Biochemist: The target is a DUF2294 family protein from Caldilineaceae, with this sequence: MALQVPDSNSDDYRLRIEEYVAAQIANARKQEILTVYTDLLNGIWQRMVPTLGRMTVVAMVERAQRVTVRTHSILRHVVVTREGIDLTPVRDHMPMTSRDELHDALKDLIVNIVDVLVKLTGDVLVRQVVDDLETEGMPK

The starting minibinder is: GESRFERLLEELRRLRRRAARRGNERAVSIAEILLDLLEDNFPFEDEEDLAEFLRFIMRVIRRFV

In silico complex, binder last:
Amino acid sequence: MALQVPDSNSDDYRLRIEEYVAAQIANARKQEILTVYTDLLNGIWQRMVPTLGRMTVVAMVERAQRVTVRTHSILRHVVVTREGIDLTPVRDHMPMTSRDELHDALKDLIVNIVDVLVKLTGDVLVRQVVDDLETEGMPK
Amino acid sequence: GESRFERLLEELRRLRRRAARRGNERAVSIAEILLDLLEDNFPFEDEEDLAEFLRFIMRVIRRFV
């Protein structure tokens, strides 16, 4: 009769995202971090817009950005438009930010986007977003 | 338009108050997120995008509150 069941392990999309992202950037240099995260964020964007609509996705991403900026001020430079999420302005501020700080900030942004999505739409779209993220490069 | 937008804000504020009185923390959290999405994304640039956004907000309200 085992007494201990960890409560934190059931359906935790945060852990899946963190593990996947860590693998994607394991050998990336600081300059490559923005490219990796631009691709990841665009992938999430492309999965969300057809289901939720462009304005809804902009609003959700801007909310996630505001939450994340509270602890990672460099993300105030991220630009969210109806065309997508633009990390280009972040490049001008990279010399003031370590690789690990940049990674942590952008990882937290993704986690916060997914958190808003789970809260407002439930698990169905989130499972699709996370599954598609992990299968990037797998045709069909 | 804007009058539908303002009515939705007031409906969400009433919802938040009611949820708080009932101790329904999930409904309070959802209402606060929806209010934040609406207040921080005004003014709107495209009427079709606005209508789509408001329909999404109404779907969330009906499902969770």

Structural biologist: All the structures and outcomes here come from computation rather than experiment.

Biochemist: Is D36R predicted to improve binding over the starting design?

Structural biologist: No, it is a large regression. D36, in the binder's second helix, forms salt bridges with target R63 and R66. The variant has no reliable pose, probably because it puts a positive charge against those arginines.

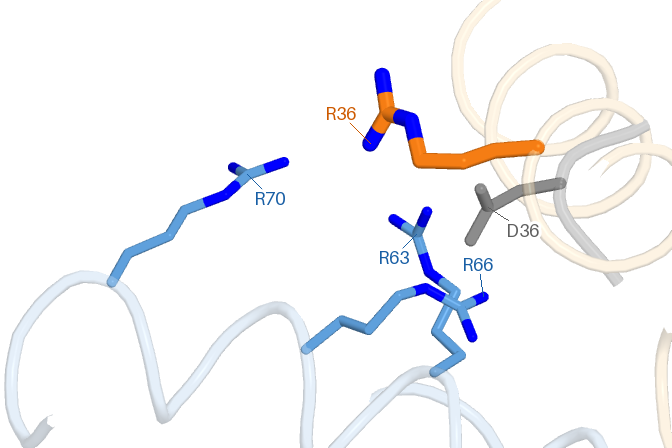
D36R on the earlier pose near target R63, R66 and R70, with the old side chain gray, the new one orange and target residues blue. In every panel, a dashed line is a polar contact in that particular model; the discussion ignores those that don't recur across predictions.

Biochemist: How would you classify the predicted effect of I33K+L37N+F53W on affinity?

Structural biologist: Strongly affinity-reducing. In the template, still the starting design, I33 lies against target R63, K119 and L120, L37 against A59, M60 and R63, and F53 against M55, T56 and A59. Charge, polarity and bulk enter a largely nonpolar interface together, so the uncertain docking that follows can't be pinned on one mutation.

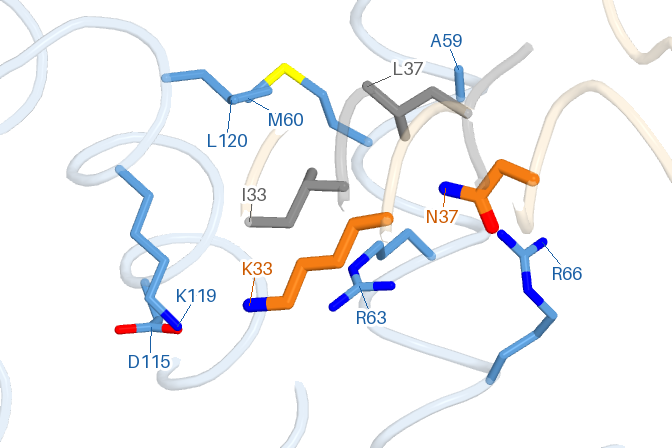
L37N and I33K on the earlier pose, near target A59, M60, R63, K119 and L120.

Biochemist: Is D49L expected to favour binding?

Structural biologist: No, it is very unfavourable. D49, in the binder's third helix, pairs with target R54 and R82 and touches M55. Leucine could suit the methionine but cannot form salt bridges, which may be why no dependable complex emerges.

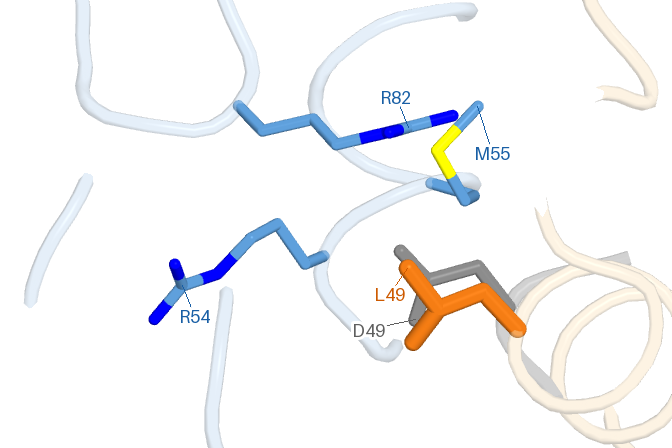
D49L beside target R54, M55 and R82.

Biochemist: Does E45A improve the modelled binding?

Structural biologist: It is about the same, so the template stays. E45, in the loop between those binder helices, forms a salt bridge with target R82. Alanine only grazes M55 and R82, and binder R63 also loses its hydrogen bond to the target's L120 backbone. The loop's salt bridge seems dispensable, perhaps because D49 also pairs with R82.

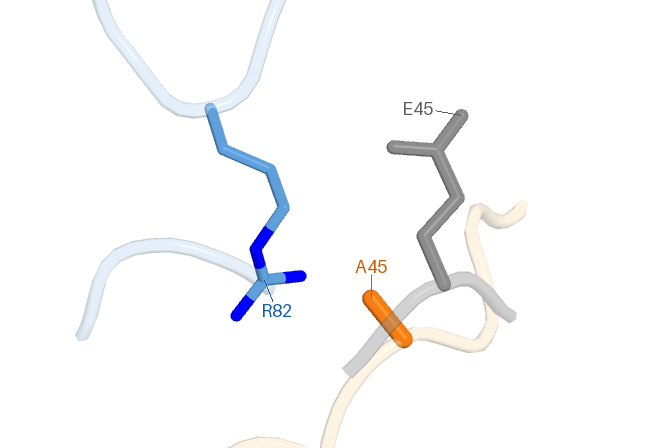
E45A beside target R82.

Biochemist: Where does L37N alone fall in predicted affinity?

Structural biologist: It is strongly affinity-reducing, with no trustworthy pose. A polar amide probably makes a poor substitute for the leucine covering target A59 and M60. This mutation is damaging enough by itself, which leaves the effects of I33K and F53W unresolved.

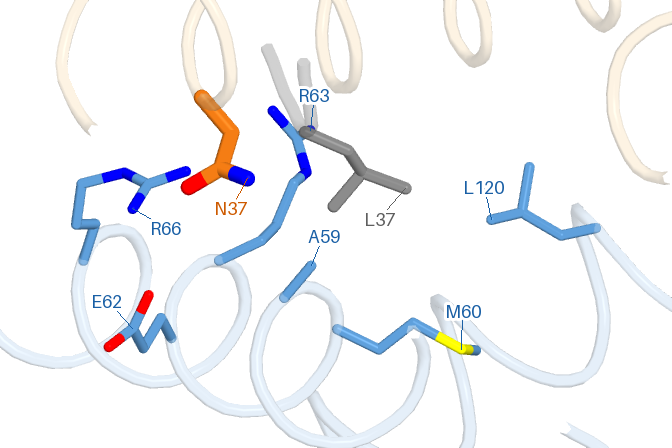
L37N on the earlier pose, near target A59, M60, R63 and L120.

Biochemist: Do the predictions favour F64L?

Structural biologist: It is roughly neutral and isn't kept. F64, near the end of the binder's third helix, just brushes target K119 and L120, and leucine makes no lasting contact. The ring apparently contributes little.

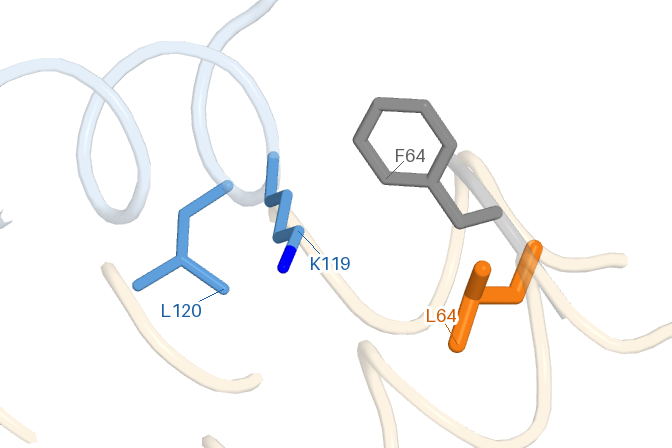
F64L near target K119 and L120.

Biochemist: Is F44W a predicted improvement?

Structural biologist: No, a regression. F44 in the binder's loop rests on target M55, whereas the tryptophan variant can't be placed with confidence. The larger ring may fit poorly there or disturb the loop.

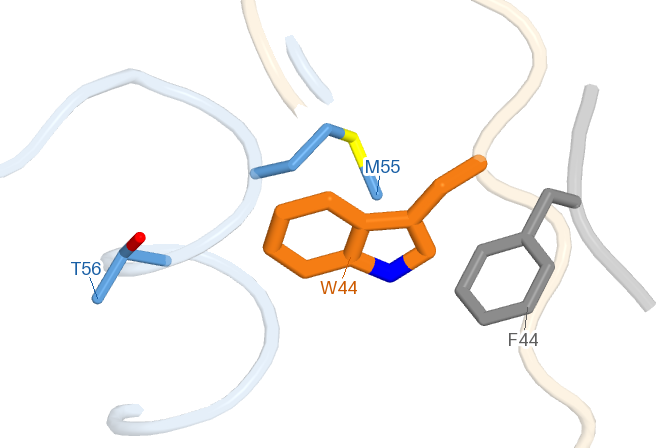
F44W beside target M55 and T56.

Biochemist: How does L37M classify in computed affinity?

Structural biologist: Affinity-enhancing, and it becomes the template. Methionine keeps the contacts with target A59 and M60 and trades R63 for L120. Given the asparagine result, this position seems to want a nonpolar chain, and a longer, flexible one reaches across the patch. The gain comes even though binder E45 loses its salt bridge to R82 and binder R63 loosens from target T121.

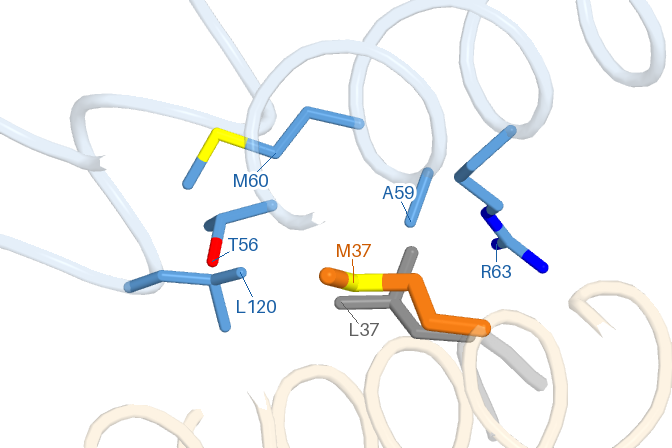
L37M among target T56, A59, M60, R63 and L120.

Biochemist: Would the binder's R63L be a favourable change in the model?

Structural biologist: No, unfavourable. In the template this third-helix arginine only skims target T121, and leucine has no stable contact. Elsewhere, binder N41 gains packing on target M55 and binder E52 gains hydrogen bonds to the R54 and M55 backbone, while binder D36 stops packing against target R63. These contacts don't clearly explain the decline.

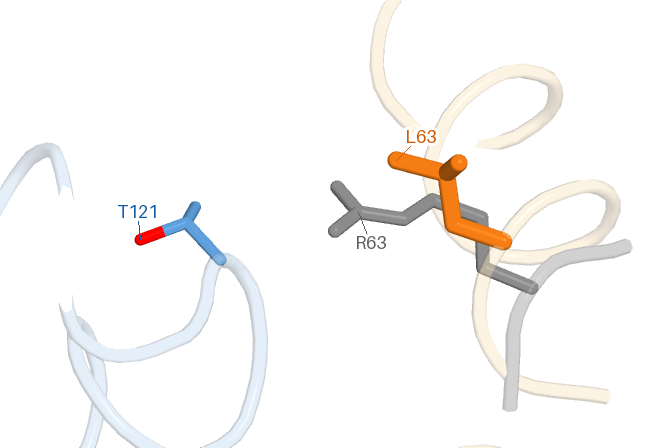
Binder R63L near target T121.

Biochemist: Does V60E improve predicted binding?

Structural biologist: No, it is far worse. V60, in the binder's third helix, sits against target L120, and with glutamate the docking becomes unreliable. Burying a carboxylate against a leucine is the likely cost.

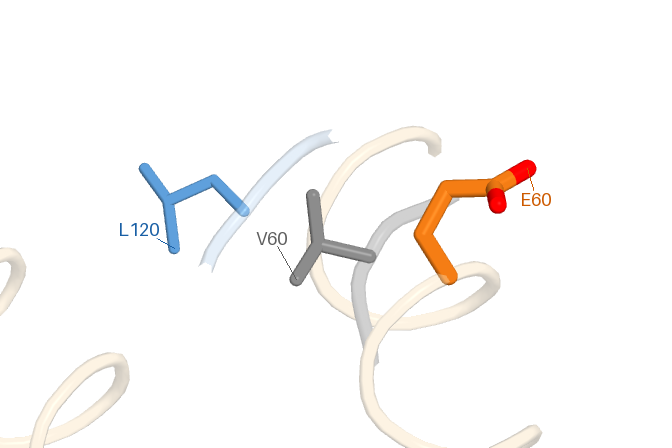
V60E on the earlier pose, beside target L120.

Biochemist: Should L34V+V60I+F64M enhance or reduce affinity?

Structural biologist: It is predicted to reduce it sharply. Binder L34 and V60 both touch target L120, with F64 at the margin. All the replacements are hydrophobic, yet no convincing pose results. Shape may matter around L120, though no single mutation can be blamed.

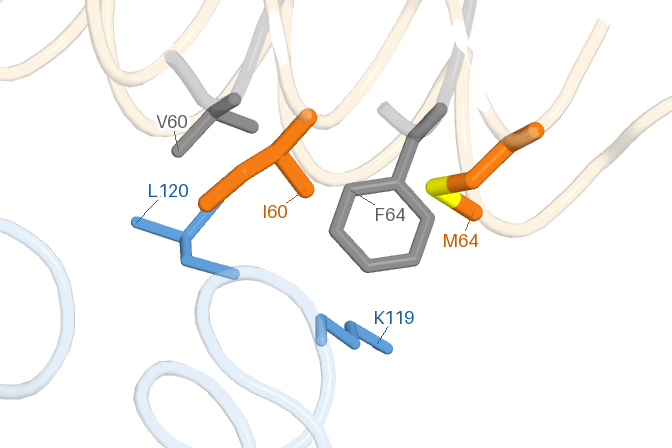
F64M and V60I on the earlier pose, near target K119 and L120.

Biochemist: Is I30L+E52M+F64W computed to be favourable?

Structural biologist: No, highly unfavourable. I30, in the binder's second helix, packs against target K119. Binder E52 lightly touches target L52 and G53, and F64 grazes K119 and L120. The variant has no settled placement, and these modest contacts don't reveal which mutation is responsible.

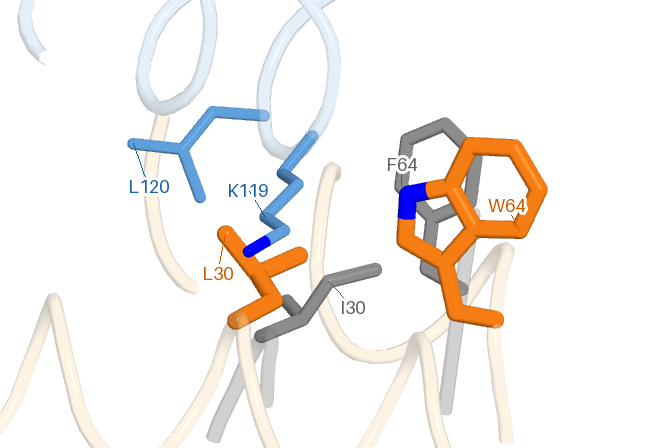
F64W and I30L on the earlier pose, near target K119 and L120.

Biochemist: Is D49I expected to bind better than the template?

Structural biologist: No, much worse. Here D49 touches target M55 and pairs with R82, and isoleucine leaves the pose in doubt. Both it and leucine remove the negative charge, which suggests that the charge matters more than extra nonpolar surface.

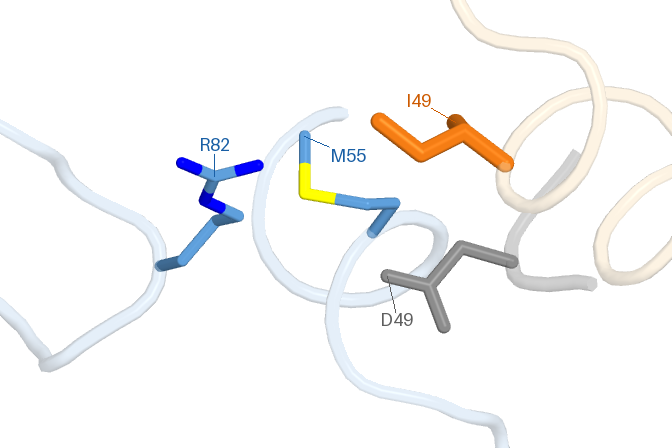
D49I beside target M55 and R82.

Biochemist: Which predicted affinity class does D40T belong to?

Structural biologist: Affinity-enhancing, so it joins L37M in the template. D40, in the binder's loop, packs against target R66 and forms a salt bridge with it. Threonine keeps the packing and makes a hydrogen bond instead. A charge is apparently unnecessary here, perhaps because D36 is nearby, but the contacts don't show why threonine does better.

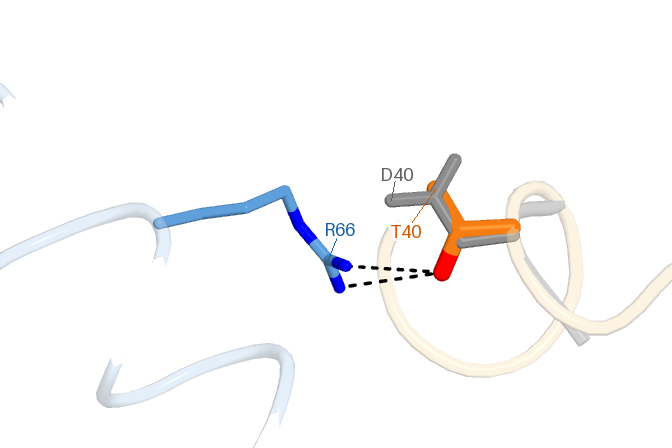
D40T beside target R66.

Biochemist: Does the model favour S29E+D49E+M58R?

Structural biologist: Yes, and all three are carried forward. S29, in the binder's second helix, hardly reaches target K119, whereas glutamate packs against it and forms a salt bridge. E49 keeps the M55 contact and the R82 salt bridge, and adds packing and a salt bridge with R54. Binder position 58 has no persistent target contact either way.

Meanwhile, binder T40 moves from target R66 to A59, and binder F42 settles against V58 and A59. Longer acidic side chains reaching basic residues are a plausible explanation, but no mutation's share is isolated.

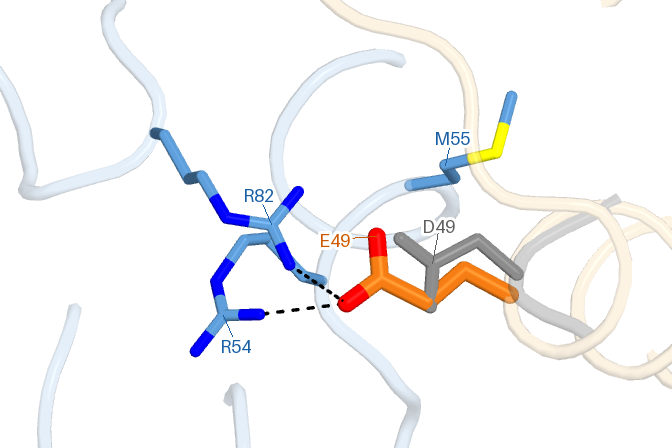
D49E beside target R54, M55 and R82.

Biochemist: Does I30F+L34Y+F44E represent a predicted improvement?

Structural biologist: No, a large regression, without a credible pose. In the template, I30 brushes target K119 and L120, L34 rests on L120, and F44 spreads over R54, M55, V58 and R82. The new rings may crowd L120, and glutamate gives up the loop's aromatic packing despite the nearby arginines. These effects can't be separated.

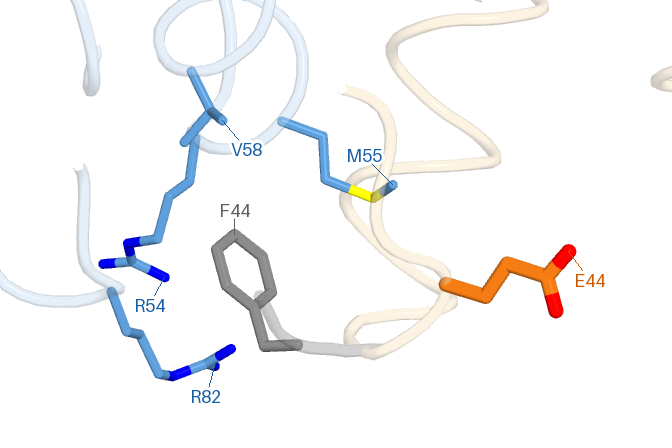
F44E on the earlier pose, near target R54, M55, V58 and R82.

Biochemist: Which design is best overall?

Structural biologist: S29E+L37M+D40T+D49E+M58R, which has a confidently modelled interface and is predicted to bind far better than the start. Its sequence is: GESRFERLLEELRRLRRRAARRGNERAVEIAEILLDMLETNFPFEDEEELAEFLRFIRRVIRRFV

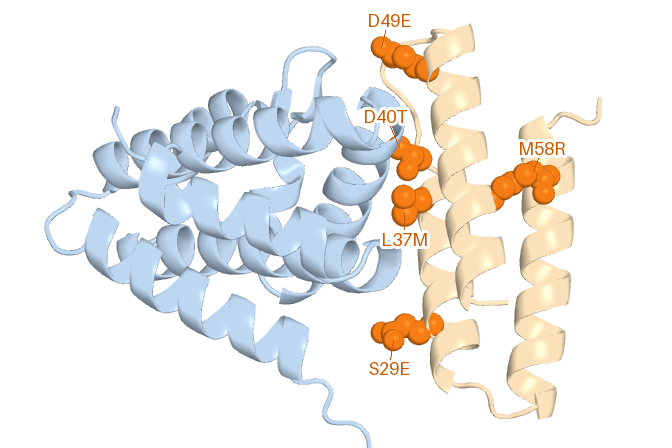
The final complex, with the target pale blue, the binder pale orange and side chains that differ from the start as orange spheres.

Biochemist: So what does this target want from a binder?

Structural biologist: The predictions favour a well-fitted hydrophobic centre with acidic residues around it. Binder I33, L34, M37, F56 and V60 surround target L120, with M37 also covering A59 and M60. Binder F42, F44, L50 and F53 gather on target M55. Methionine is preferred to leucine at binder position 37, and phenylalanine to tryptophan at 44.

Around that centre, binder D36 pairs with target R63 and R66, E49 with R54 and R82, and E29 with K119, although the two glutamates are supported only as part of a combined change. Threonine is favoured over aspartate at binder position 40. Binder R63, which hydrogen-bonds to the target's L120 and T121 backbone in this design, is worth keeping, while E45 and F64 each tolerate the smaller replacement tried alone.

The predictions argue against a positive charge at binder position 36, leucine or isoleucine at 49, asparagine at 37 and glutamate at 60. They also suggest caution in reshaping several side chains around target L120 at once, even when all remain hydrophobic.